The binder covers a largely helical surface of a nucleotidyltransferase-like protein from Nocardiaceae, where a patch of leucine, phenylalanine, valine and alanine side chains lies among polar and acidic residues. The binder is a nanobody, and each variant is made from the best design so far, the incumbent, and compared with it. Every structure here is modelled, and every verdict on binding comes from a prediction about the interface, not a measurement.

Target sequence: MIPAFDDATGYIPPGRYSCTLQEVQDRLVLADEFTTSYTRNPLFAGLLTYVAHWQDTSDKLQSPSPLLRSFWIAGSFASSKVDPGDIDITPVIDGKLADEAHGKPGSKMIRKLTQHRDGIKQRYGLEVFPLRWYPVVQPHRADASLDGDQQAYLSDRGRLDDWWERCRIDGSDLPSIEGCDSRRGYLEVRL

Starting nanobody: EVQLVESGGGLVQPGGSLTLSCAASGFTLSDYVMAWYRQAPGKKRELVAYIVGKSITLYMDSVKGRFTISRDNAKNSVYLQMNSLRAEDTAVYYCAKVPVGIHEGSSDNAYYWGQGTLVTVSS

Numbering is sequential along each chain and follows no antibody scheme. At the start, the binder's CDR2 lays Tyr50, Val52, Ile56 and Leu58 across the target's Phe44, Leu48, Val51 and Ala52, while binder Lys54 forms a salt bridge with target Asp59. Val33 in CDR1 and Val100 in CDR3 both meet target Ala45, and CDR3 continues past target Pro42.

The first variant combines Y50D in CDR2 with P99I in CDR3 and comes out behind the starting design in the prediction. Tyr50 lies against target Gln25, Phe44 and Leu48 and hydrogen-bonds to Asn41, whereas Asp50 keeps only Leu48. Ile99 loses the proline's faint contact with target Pro42 and Ala45. Replacing an aromatic ring with a charge beside a nonpolar patch is the likelier cost, though the edits are not separated.

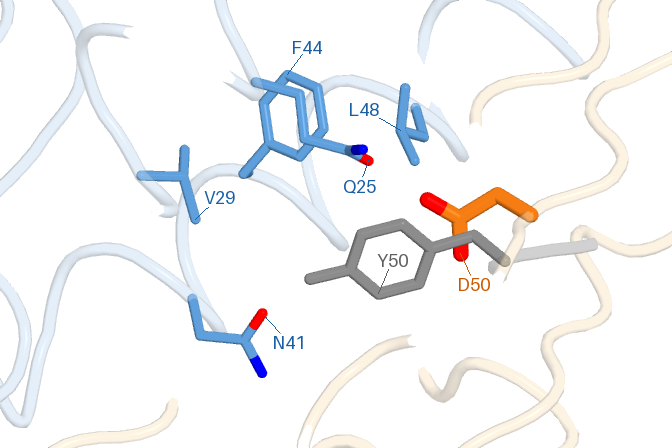
Y50D beside target Gln25, Asn41, Phe44 and Leu48, with the old side chain in gray, the new one in orange and target residues in blue. Here and below, any dashes link polar atoms that lie close in one sampled model; the text goes by what most predictions agree on, which may be fewer bonds.

G53A and L58I, both in CDR2, together fall far behind. Position 53 only grazes target Ala52 with either residue. Ile58 keeps target Leu21, Gln25 and Leu48 but gives up Gln22 and Phe44, and the backbone of binder Tyr59 loses its hydrogen bond to target Gln25. Isoleucine branches closer to the backbone than leucine, so this may be a failure of shape despite similar hydrophobicity.

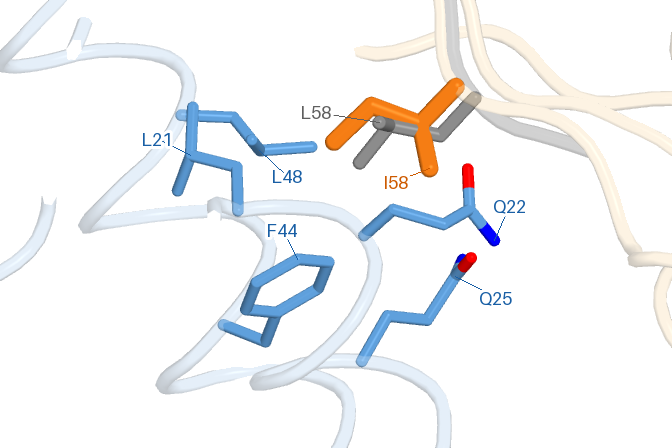
L58I among target Leu21, Gln22, Gln25, Phe44 and Leu48.

With I56L and L58S in CDR2, the prediction puts the design far behind. Leu56 touches target Leu48 and Val51, letting go of Ala52 and Gln55. Ser58 hydrogen-bonds to target Gln25 but abandons the leucine's nonpolar contacts, including Phe44 and Leu48, and binder Tyr59 again loses its backbone bond to Gln25. A small hydroxyl probably cannot replace that buried surface, although the change at 56 may share the cost.

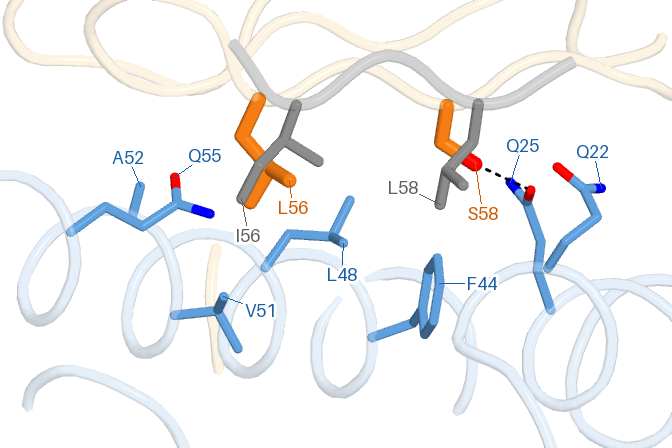
I56L and L58S with target Gln25, Phe44, Leu48, Val51, Ala52 and Gln55.

V33M, in CDR1, comes out behind. Methionine keeps the valine's contact with target Ala45 and extends to Leu48. Meanwhile binder Tyr50 loses its own contact with Leu48, and the backbone bond from binder Tyr59 to target Gln25 disappears. The longer side chain seems to compete for surface that CDR2 already covers.

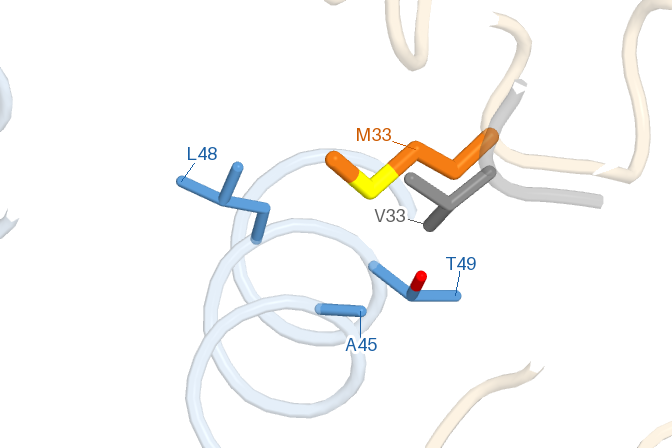
V33M near target Ala45, Leu48 and Thr49.

The CDR3 pair S107G and Y111Q comes out ahead in the prediction. Position 107 has no lasting contact before or after, and Gln111 drops the tyrosine's light touch on target Asn41. Elsewhere in the loop, Val100 gains target Gly46, and Ile102 leaves target Thr39, Pro42 and Gly85 for Lys121. The benefit may come indirectly from how CDR3 settles, and cannot be assigned to either edit. Both are carried forward in the new incumbent.

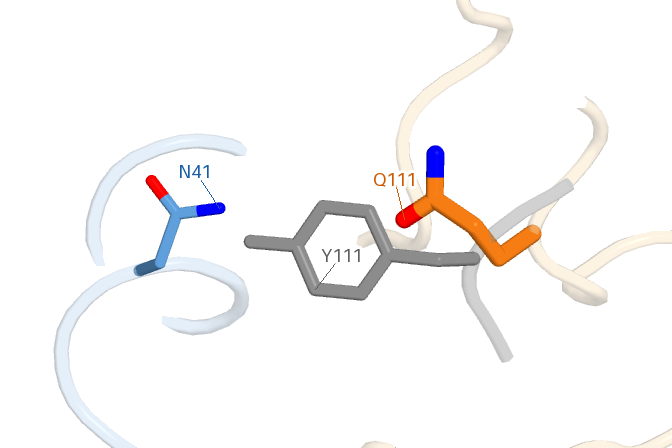
Y111Q beside target Asn41.

V100L in CDR3 leaves the design behind the new incumbent. Leucine stays on target Ala45 but exchanges Gly46 for Thr49. Binder Val98 also reaches Ala45, and binder Ile102 moves from target Lys121 back to Thr39. This partly reverses the preceding rearrangement, suggesting that leucine seats the loop less well.

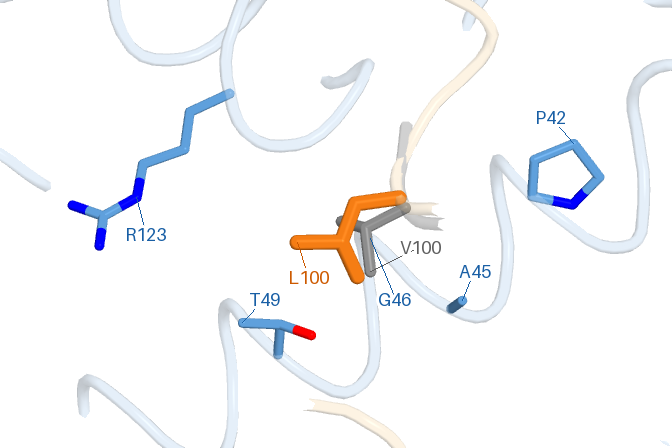
V100L with target Pro42, Ala45, Gly46 and Thr49.

The CDR2 edit V52Q lands far behind. Val52 rests against target Leu48, while Gln52 instead hydrogen-bonds to target His53, and the whole binder changes position. In CDR3, Val100 loses target Gly46 and Ile102 loses target Lys121. A compact nonpolar residue at 52 appears to help hold the binder in register, which the new hydrogen bond does not do.

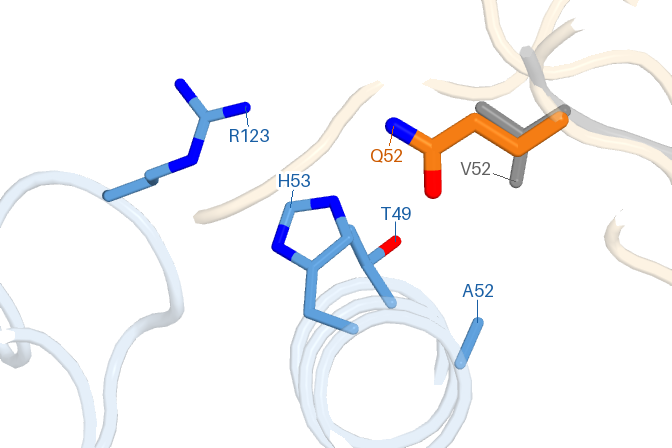
V52Q near target Thr49, Ala52, His53 and Arg123, with the old binder laid onto the new pose.

G101Y, in CDR3, trails the incumbent in the prediction. The backbone of Gly101 hydrogen-bonds to that of target Pro42, whereas Tyr101 bonds to the backbone of target Arg123. Binder Ile56 also loses target Ala52, and binder Ile102 loses target Lys121. Having no side chain, glycine may allow a close approach to the helix that tyrosine cannot manage.

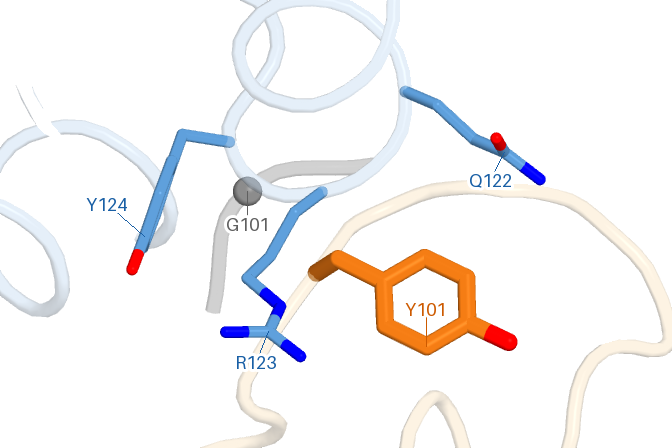
G101Y near target Gln122, Arg123 and Tyr124, with the old binder superimposed on the new pose.

Combining V52S in CDR2 with G101T in CDR3 puts the design far behind. Ser52 trades target Leu48 for a hydrogen bond to Asp56. Thr101 loses the backbone bond to target Pro42 and only brushes Gln122 and Arg123. The binder moves, taking its Val33 off target Ala45 and bringing its Glu46 near the like charge of target Asp26. Single edits at both positions have already cost ground, so either could contribute.

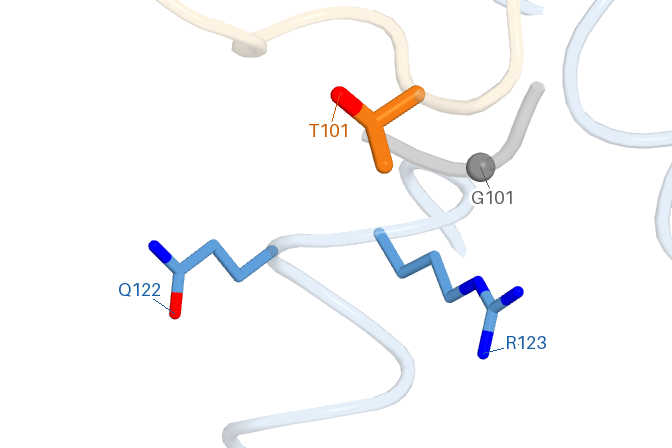
G101T near target Gln122 and Arg123, with the old binder laid onto the new pose.

T57R in CDR2 moves ahead in the prediction and becomes part of the incumbent. Neither threonine nor arginine holds a steady contact with the target. Nearby, binder Ser55 gains a hydrogen bond to target Gln55 as binder Ile56 stops touching that residue. The gain belongs to this edit, but the contacts do not clearly explain it.

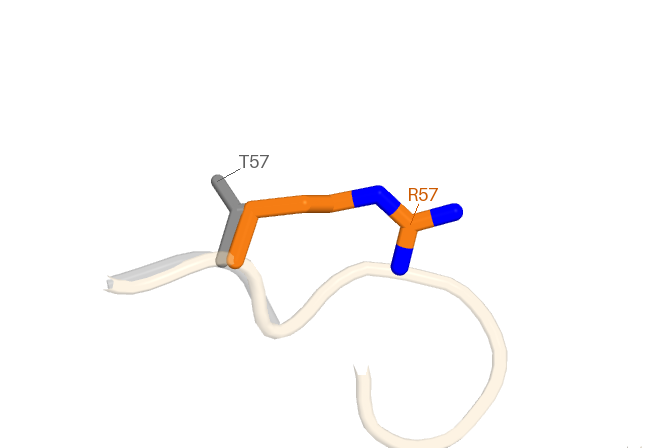
T57R, with no target residue close enough to be drawn.

Next door, I56F comes out far behind. In the incumbent, Ile56 fits against target Leu48, Val51 and Ala52, and the phenyl ring exchanges Val51 for Leu21. The salt bridge from binder Lys54 to target Asp59 is lost, as is the backbone bond from binder Tyr59 to target Gln25. The ring is probably too bulky to fit without disturbing the polar contacts on either side.

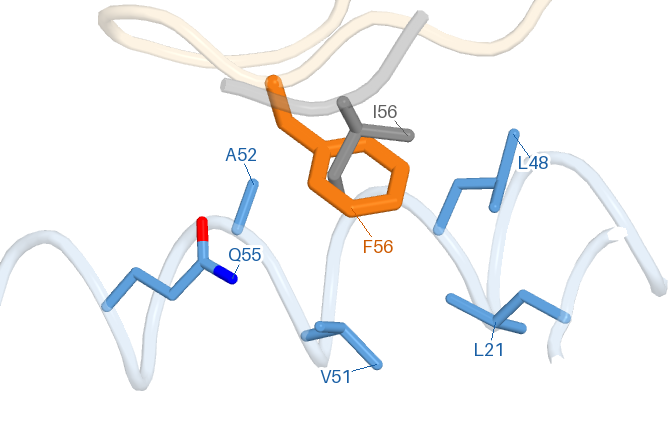
I56F among target Leu21, Leu48, Val51, Ala52 and Gln55.

A variant carrying V52F in CDR2 and I102F in CDR3 also finishes far behind. Phe52 leaves target Leu48 for Ala52, His53 and Asp56, while Phe102 meets target Leu43 in place of Lys121. The binder is displaced, and its framework residues Tyr37 and Leu47 lose target Asn41 and Leu30, respectively. The edits are not separated, but every replacement of Val52, polar or aromatic, comes with a displaced binder, which points to a need for valine's size as well as its nonpolar character.

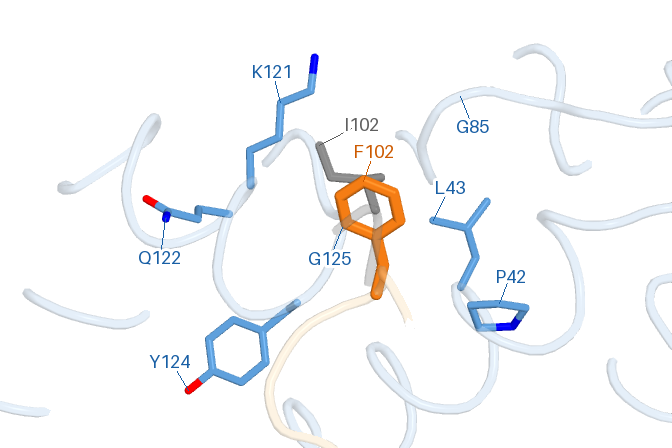
I102F with target Pro42, Leu43, Gly85, Lys121 and Gly125.

S55R in CDR2, together with Q111Y in CDR3, comes out ahead in the prediction. Where Ser55 hydrogen-bonds to target Gln55, Arg55 lies along that residue and forms a salt bridge with target Asp59, joining binder Lys54. The restored Tyr111 lightly touches target Asn41 and Pro42. Binder Ile102 gains target Gly125, and binder His103 loses target Gln122. Added positive charge at this acidic edge is a plausible reason, though the tyrosine may contribute. Both edits are carried forward.

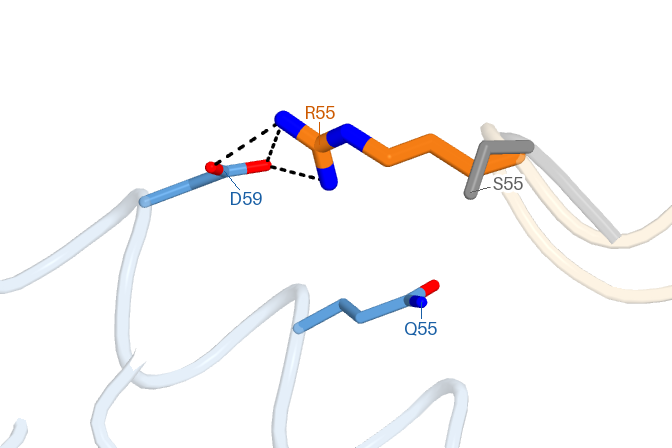
S55R beside target Gln55 and Asp59.

V100Q in CDR3 runs about level with this incumbent, which stays in place. Glutamine keeps target Ala45 and gives up Gly46, but both touches and hydrogen-bonds to Thr49. Leucine reached the same threonine on an earlier incumbent without that bond, so the polar partnership may offset the cost of a longer side chain.

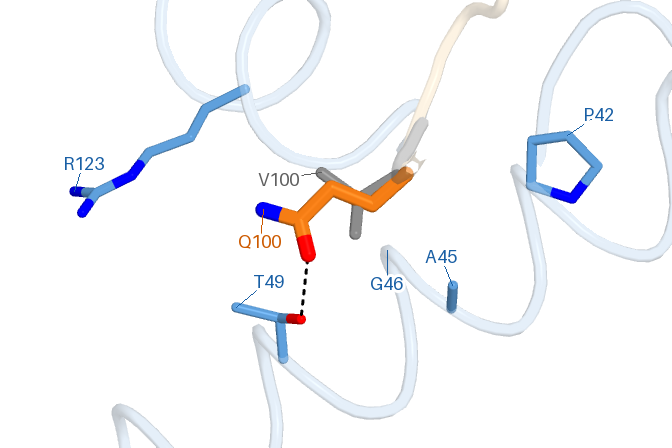
V100Q with target Pro42, Ala45, Gly46 and Thr49.

R55S in CDR2 and V100L in CDR3 send the design far behind. Ser55 recovers its hydrogen bond to target Gln55 but lacks the salt bridge to Asp59. Leu100 adds target Thr49 to Ala45 and Gly46, while binder Ile102 loses target Lys121 and Gly125. V100L alone cost less earlier, which is consistent with a useful role for Arg55, although the backgrounds differ.

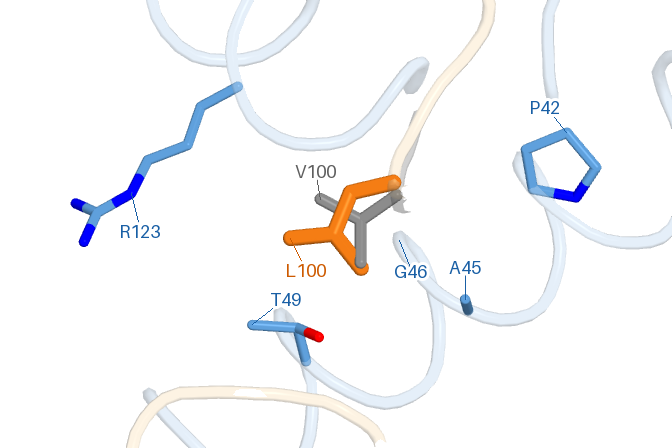
V100L near target Ala45, Gly46, Thr49 and Arg123.

The prediction for I102V with S106P, both in CDR3, is about even with the incumbent, and neither edit is kept. Val102 loses the isoleucine's contacts with target Lys121 and Gly125, and position 106 makes no stable contact either way. Binder Pro99 settles against target Pro42, while binder Tyr37 loses its hydrogen bond to target Asn41. Unless the new proline compensates, Ile102's contacts seem dispensable, so their loss is a weak explanation for earlier setbacks.

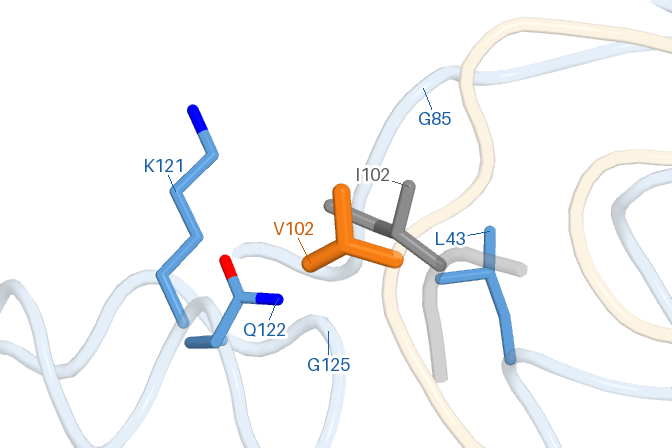
I102V with target Leu43, Gly85, Lys121, Gln122 and Gly125.

L58W in CDR2 comes out behind. Leu58 touches target Gln22, Phe44 and Leu48, whereas tryptophan hydrogen-bonds to Gln22 and lies against Gln25 and Leu30. Binder Leu47 loses target Leu30, and binder Tyr37 and Tyr50 lose their bonds to target Asn41, with Tyr50 bonding to target Gln25 instead. Like isoleucine and serine at 58, tryptophan misses target Phe44, suggesting that leucine's fit there matters.

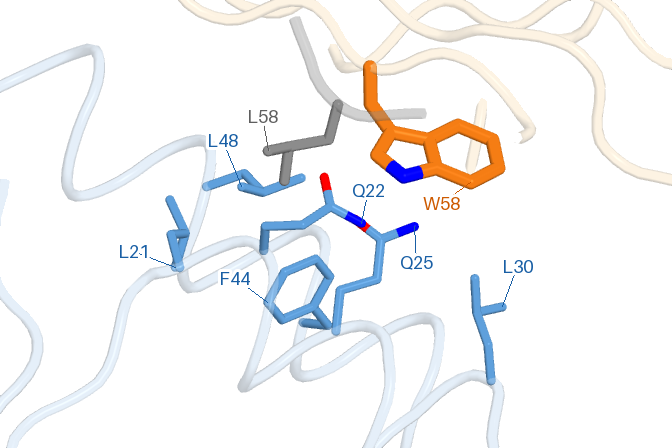
L58W among target Gln22, Gln25, Leu30, Phe44 and Leu48.

With P99W and Y111L in CDR3, the design falls behind in the prediction. Trp99, for all its size, only skims target Pro42 and Ala45, as proline does. Leu111 loses the tyrosine's slight contact with target Asn41 and Pro42, and binder Tyr37 no longer bonds to Asn41. That bond also disappears in a variant that stays level, so the contacts leave this result largely unexplained.

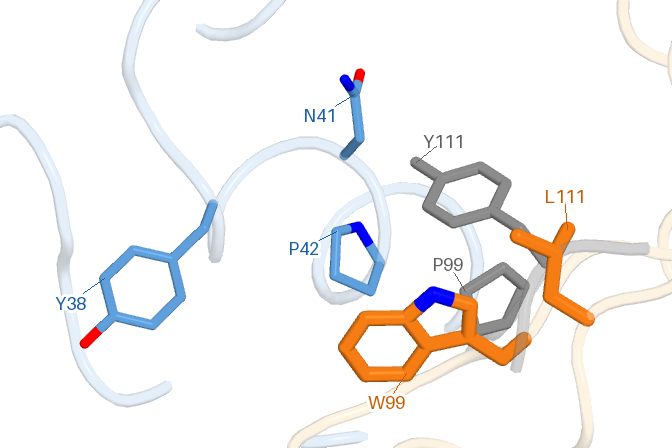
P99W and Y111L near target Tyr38, Asn41 and Pro42.

The best design overall is the incumbent formed by S55R and Q111Y. It differs from the start by S55R, T57R and S107G, with position 111 back at tyrosine. It comes out far ahead of the start in the prediction, and its interface is modelled with confidence.

Final nanobody: EVQLVESGGGLVQPGGSLTLSCAASGFTLSDYVMAWYRQAPGKKRELVAYIVGKRIRLYMDSVKGRFTISRDNAKNSVYLQMNSLRAEDTAVYYCAKVPVGIHEGSGDNAYYWGQGTLVTVSS

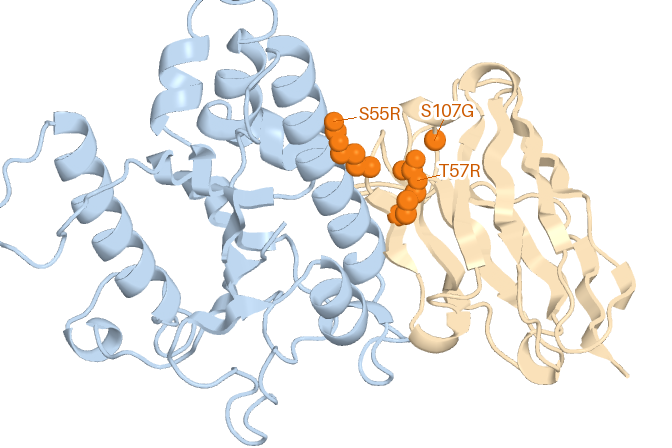
The whole final complex, with the target in pale blue, the binder in pale orange and the side chains that differ from the start as orange spheres.

Against this target, the predictions favor a closely fitted CDR2 over the nonpolar patch around target Phe44 and Leu48. On the binder, that means an aromatic, hydrogen-bonding Tyr50, a compact Val52, and aliphatic Ile56 and Leu58, with the Tyr59 backbone able to reach target Gln22 and Gln25. At the edge, they favor positive side chains at binder positions 54 and 55, facing target Asp59. Binder Arg57 helps without a steady contact, and Gly107 is retained without having been tested alone.

Near target Pro42 and Ala45, the predictions favor small binder residues: Val33, Gly101 and Val100, with glutamine tolerated at 100 and some apparent latitude at 102. They disfavor extra nonpolar bulk at binder positions 33, 56, 58 and 100, the side chains tried at 101, and designs that put small or polar replacements at 50, 52 or 58. The favored binder keeps the shape of its nonpolar core and adds complementary charge at the rim.